Designing a minibinder against a bacterial DUF4296 protein

Our target was a bacterial DUF4296 domain-containing protein, with this sequence: MWQRSALIALCAVLLAACSGSDDRFVETYTDILVVRMSQRDSTDGNRQVQDVLAKHGYSEEAFRREFIERARDPERLRTLLDTARARALRHVELKAKLQQSNRQR

We started from this minibinder: PSKAELLRYLKEFQEKSAKSLYILEEAIKRSKNKKEKKFLRKIIRKMIWQFVDIDYKIIQFLKK

Predicted starting complex, target first:
């Protein structure tokens, strides 16, 4: 029965045509959150965010467009942001635990 | 309000803000005024970074 395979293939093509994958978007947003959480008071926050965008192959304009394209489906955007938020929290918790372990004696 | 209620409100706010982002982007596409486009792009940029700020605050709230 090819109908489900064709539907899955069509969905994959449509996602690819949307100028980038959700995975790269989620990873980029996650890294932005990690940078923000690593800084208490960040006058360099914009620079660090620009470095994250460049790491993932984004200009600021390209990231803005991908954000807005995903905002066309607010529930899907929310799901992606929920994922990024959970990953960022996990990352910071692991980092804090490692730092505490390194300072132990 | 409970932690779960505050989280729900903030996520609903982000969802409604996403609709506003799309509306503003459509307004930019229709605008023939270069100054208006520049202003709206600044607003959209600020709104996107507000998403990040809200998510940061949610994370700080959940860490407690």
């Amino acid at each position: 029965m090819w109908q489900r395979s064709a539907l899955i293939a069509l969905c994959a093509v449509l996602l690819a045509a949307c100028s980038g994958s959700d995975d790269r978007f989620v990873e980029t947003y996650t890294d932005i959150l990690v940078v923000r959480m690593s800084q208490r008071d960040s006058t360099d926050g914009n620079r660090q965010v620009q470095d994250v965008l460049a790491k993932h192959g984004y200009s600021e304009e390209a990231f803005r467009r991908e954000f807005i394209e995903r905002a066309r489906d607010p529930e899907r955007l929310r799901t992606l942001l929920d994922t990024a938020r959970a990953r960022a929290l996990r990352h910071v918790e692991l980092k804090a635990k490692l730092q505490q372990s390194n300072r132990q004696r | 309000p409970s932690k779960a209620e505050l989280l729900r409100y903030l996520k609903e706010f982000q969802e409604k803000s996403a609709k506003s982002l799309y509306i503003l982007e459509e307004a930019i596409k229709r605008s023939k005024n270069k100054k208006e486009k520049k202003f709206l792009r600044k607003i959209i940029r600020k709104m996107i970074w507000q998403f990040v700020d809200i998510d940061y605050k949610i994370i700080q709230f959940l860490k407690k």

Every structure and binding outcome here was predicted by a model, and none was measured.

The first candidate carried Y22->W, Y56->R and I58->L. On the binder's first helix, Y22 lay against target R72; on its second, Y56 touched target R36 and M37, and I58 touched target R85. By prediction, this binder may well have bound just as before, so the starting design remained the running best. Each new side chain kept its predecessor's partners, and tryptophan presumably offered R72 a flat face much as tyrosine had.

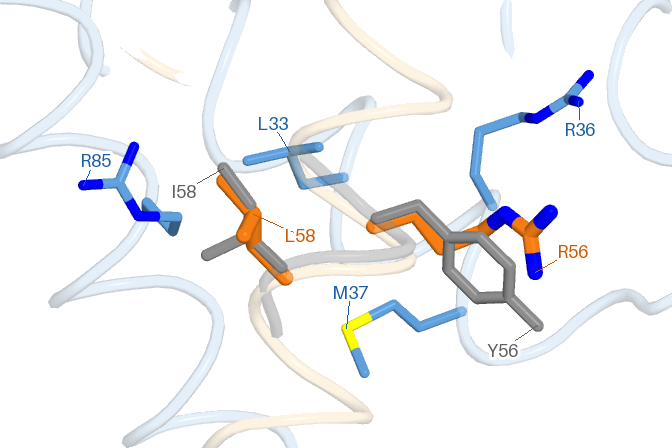
Y56->R and I58->L beside target L33, R36, M37 and R85, with old side chains in gray, new ones in orange and target residues in blue. Dashes in these pictures mark polar contacts in a single prediction; the text goes by what most predictions agree on, which may be fewer bonds.

Next came E25->M and K63->N. In the first helix, E25 had formed a salt bridge with target R64 and touched target I68, while K63, at the end of the second, rested on target L89. The edits made predicted binding no different, and we kept neither. Methionine held on to I68 without the salt bridge, and asparagine only grazed the target. Apparently that bridge was dispensable.

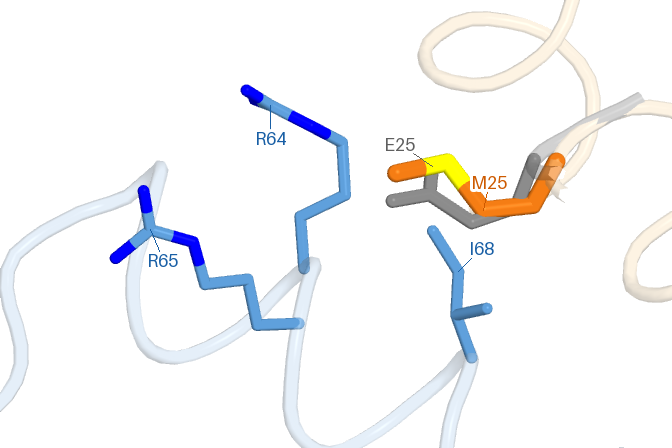
E25->M with target R64, R65 and I68.

Another candidate paired E25->A with V52->I. E25 still had its bridge to target R64, and V52, midway along the second helix, sat against target Y29 and I32. From what the model said, the pair likely enhanced binding, and it became the running best. Alanine kept only the I68 contact, isoleucine kept valine's partners, and binder L21 now reached I68 too. A slightly larger hydrophobic side chain may have fitted better against Y29 and I32, but we could not divide the credit.

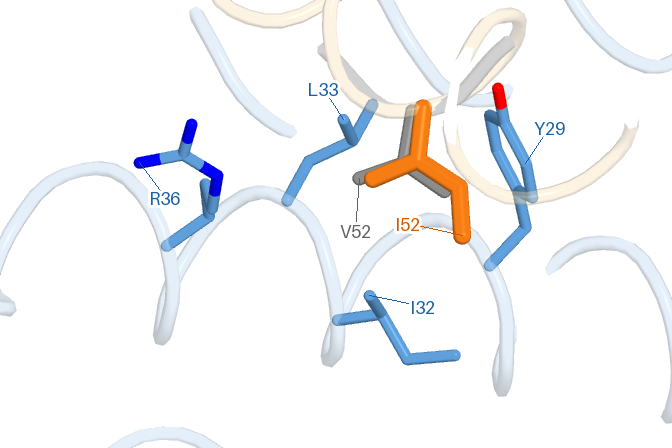
V52->I among target Y29, I32, L33 and R36.

Then we had A18->K and Y22->D, a turn apart on the first helix. A18 had nestled against target A71 and P74, and Y22 both lay on target R72 and hydrogen-bonded to it. With these edits, predicted affinity fell sharply, and we dropped them. The model could not place this binder reliably, so there were no contacts to read. Lysine may have been too long for alanine's space, or aspartate too small to replace the ring.

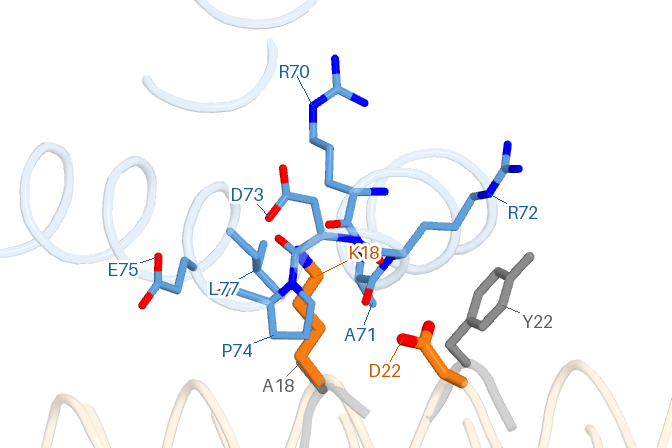
A18->K and Y22->D, laid onto the earlier design's pose, near target A71, R72 and P74.

The following candidate combined Y22->E, I44->E and I58->L. Y22 had been on target R72, I44 in the second helix on target I68, and I58 on target R85. In the model, this variant performed far worse than the running best and was discarded. E44 gained a salt bridge to target R64, but E22 lacked tyrosine's hydrogen bond, L58 lost steady contact, and binder I52 came off target I32. Since I58->L had been tolerated earlier, suspicion fell on the glutamates, which put charges where a ring and a hydrophobic side chain had packed.

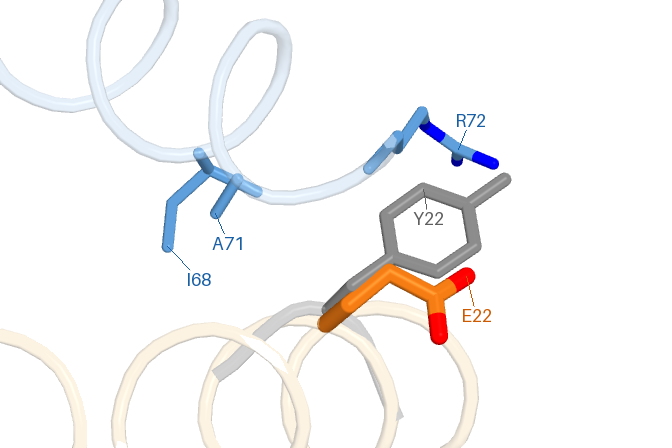
Y22->E beside target I68, A71 and R72.

We turned to R45->W and I52->W, both in the second helix. R45 had leaned on the like-charged target R64, and I52 on target Y29 and I32. Relative to the running best, the predicted interaction was neither stronger nor weaker, so nothing was carried forward. W45 spread across target L53, E60, F63 and R64, and W52 additionally reached target V49. There seemed to be room for bulk here, but no net reward for it.

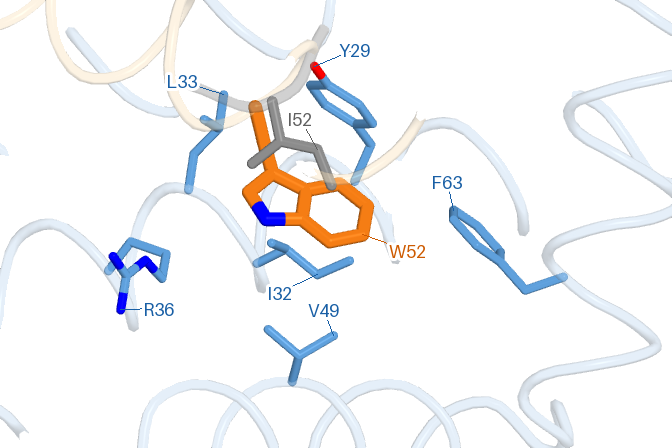
I52->W surrounded by target Y29, I32, L33, R36, V49 and F63.

Next were K19->E and R45->K. K19, in the first helix, had touched target P74, and R45 lay against target R64. The model suggested that this binder may well have held the target as tightly as before, and the running best stood. E19 still touched P74, suggesting that the sign of the charge mattered little there. K45 gained a salt bridge to target E60 but stayed near R64, whose repulsion may have offset it.

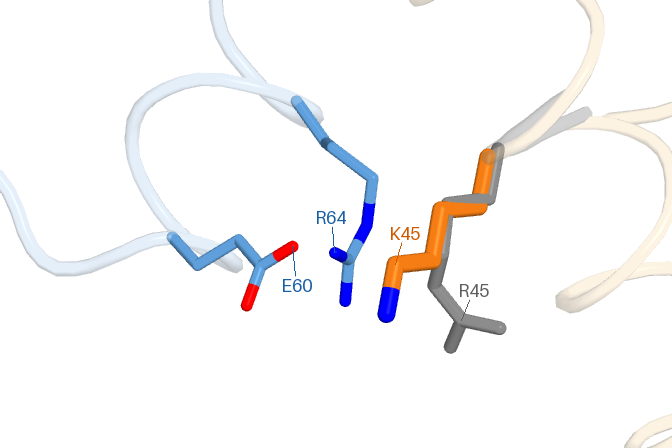
R45->K with target E60 and R64.

The candidate after that had Y22->L and I48->L. Y22 had its hold on target R72, and I48, in the second helix, lay against target R64 and F67. These edits made predicted binding weaker and were set aside. L48 kept both partners. L22 touched target A71 and R72 but could not hydrogen-bond, and binder A18 and L21 lost contacts nearby. Perhaps leucine seated the first helix less well than a ring, though L48 could have contributed.

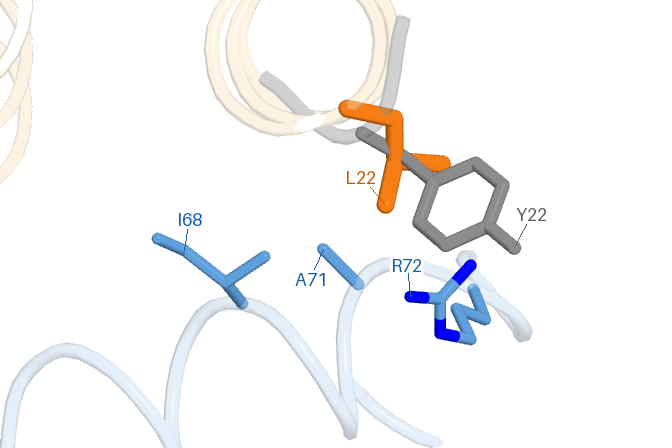
Y22->L near target I68, A71 and R72.

Then came K11->V and K19->H, on the first helix. K11 had touched target D82 while lying near the positive target R85, and K19 had touched target P74. According to the model, these edits likely had no effect on binding, and we left them behind. Valine met target R78 instead, and histidine only brushed P74. Neither lysine appeared essential.

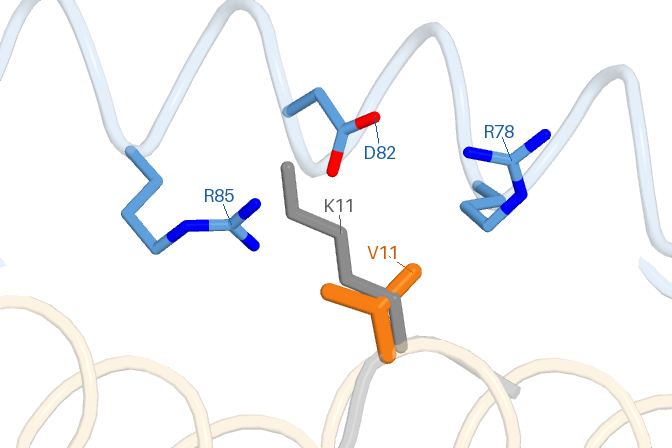
K11->V with target R78, D82 and R85.

We moved on to K19->R and D55->N. K19 rested on target P74. D55, in the second helix, hydrogen-bonded to target Y29, touched target L33 and formed a salt bridge with target R85. With this pair, computed affinity dropped steeply, and the candidate was rejected. Arginine still touched P74, and asparagine hydrogen-bonded to both Y29 and R85, but the salt bridge was gone. Asparagine has nearly aspartate's shape, and position 19 had tolerated other residues, so the missing negative charge was the likeliest cause.

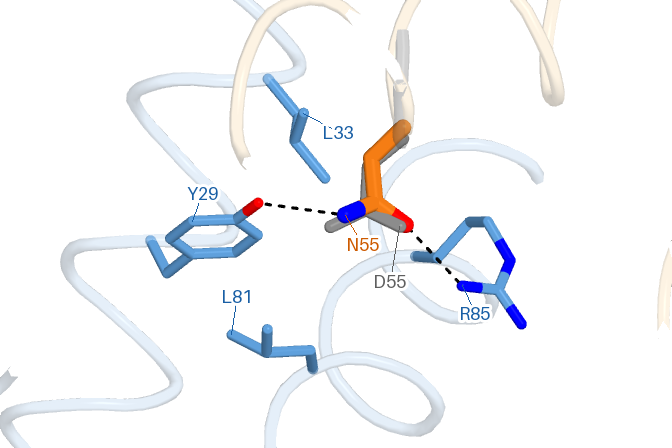
D55->N among target Y29, L33, L81 and R85.

Another candidate brought F51->M and K64->S. In the second helix, F51 had packed against target F67 and L81, with a backbone hydrogen bond to target Y29; K64, at the binder's tail, had no lasting contact. Against the target, this variant was predicted to outperform the running best, and it took over. Methionine kept only F67, and serine stayed clear of the target. However, binder Q14 now touched L81 and hydrogen-bonded to target R85. A slimmer, flexible side chain may have let Q14 settle in, although F51->M was never tested alone.

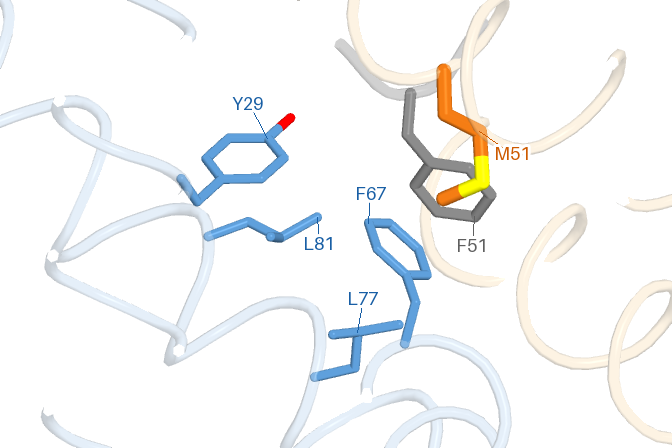
F51->M with target Y29, F67, L77 and L81.

Next we saw Y22->D with I59->Y. Y22 had been on target R72, and I59, late in the second helix, sat among target M37, R85 and L89. Relative to the running best, the modelled interaction was much weaker, and we kept neither edit. D22 touched R72 without the hydrogen bond, while Y59 exchanged R85 for target V92. An acid again seemed a poor substitute for the ring at 22, but tyrosine may also have been too bulky at 59.

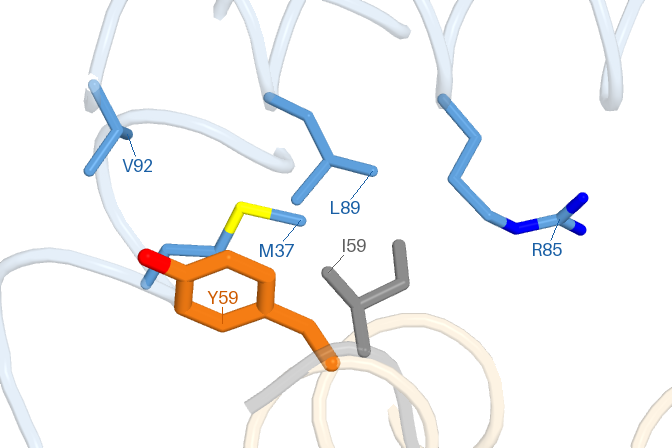
I59->Y near target M37, R85, L89 and V92.

The same positions then received Y22->Q and I59->F, replacing the tyrosine on target R72 and the isoleucine among target M37, R85 and L89. By prediction, this binder may well have bound far less avidly, and it too was dropped. No trustworthy arrangement of the complex emerged. As before, one ring had been removed and another added, so we could not tell which did the damage.

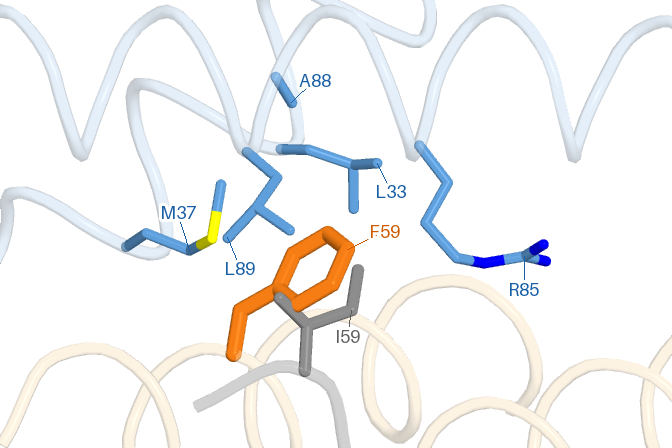
I59->F with target L33, M37, R85, A88 and L89.

Then came K19->G and A25->E. K19 had touched target P74, while A25 by now only skimmed target I68. The edits made computed binding weaker, and the running best stayed. Glycine hardly reached P74, and glutamate recovered the original salt bridge to target R64 and its packing on I68. That bridge evidently could not secure a gain, and glycine, which tends to loosen helices, may have imposed a cost.

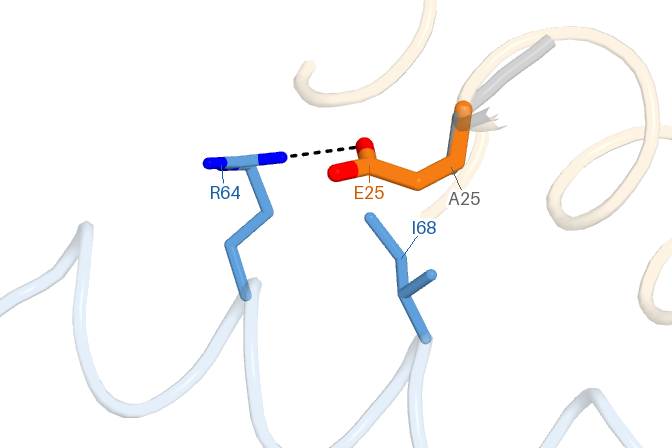
A25->E beside target R64 and I68.

We next had P1->M, I44->V and D53->A. P1, at the binder's tip, had no steady partner. In the second helix, I44 touched target R64 and I68, and D53 formed a salt bridge with target R36. From what the model said, the trio likely enhanced binding, making it the running best. M1 and A53 made no lasting contact, and valine kept only I68, which binder I48 now touched as well. The smaller valine may have allowed closer packing, or alanine may have steadied the helix; the contacts did not settle it.

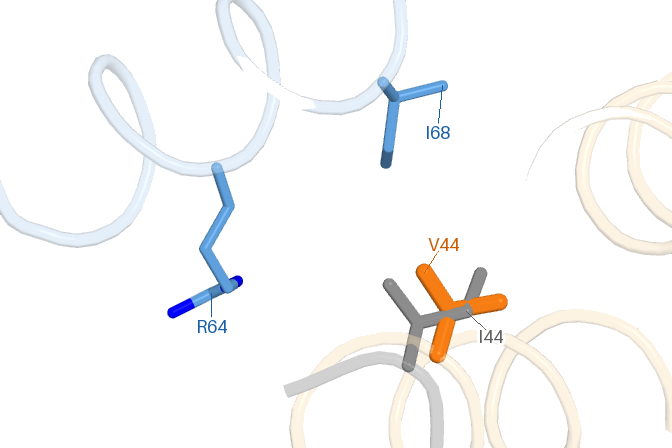
I44->V with target R64 and I68.

A further candidate carried E15->V and Y56->V. In the first helix, E15 had touched target E75 and formed a salt bridge with target R78, while Y56 lay on target R36. With these edits, predicted affinity fell, and we did not keep them. V15 touched R78 without the charge pairing, V56 met target L33, R36 and M37, and binder Q14 lost its hydrogen bond to target R85. The lost polar contacts may explain it, as may valine's modest taste for helices.

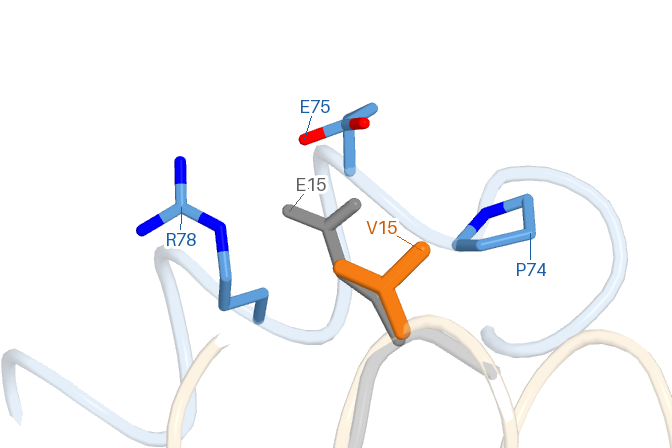
E15->V near target P74, E75 and R78.

The best design overall therefore carried P1->M, E25->A, I44->V, F51->M, V52->I, D53->A and K64->S. It was predicted to bind far better than the start, with a confidently modelled interface.

Its sequence was: MSKAELLRYLKEFQEKSAKSLYILAEAIKRSKNKKEKKFLRKIVRKMIWQMIAIDYKIIQFLKS

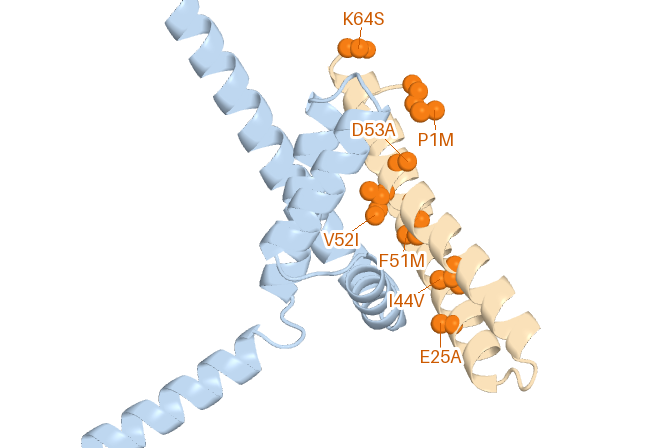
The final complex, with the target in pale blue, the binder in pale orange and side chains that differ from the start as orange spheres.

So what did this target want? The predictions favored a negative charge at binder position 55, facing target R85 and Y29, and an aromatic ring at 22, against target R72. Between these lay a hydrophobic core, with binder L21, V44, I48, M51 and I52 covering target Y29, F67 and I68. Moderate size sufficed there, and tryptophans at 45 and 52 brought no net gain.

More tentatively, because edits came in groups, the predictions favored a small alanine at 18 against target A71 and P74, glutamate at 15 for target R78, and isoleucine at 59 among target M37, R85 and L89. Binder Q14 also reached R85, while positions 11 and 19 allowed some variety. The things to avoid were a neutral amide at 55, a nonaromatic residue at 22, and possibly glycine at 19, a charge at 44 or a ring at 59. Salt bridges were not equally valuable: designs improved in the model while giving up those at binder positions 25 and 53.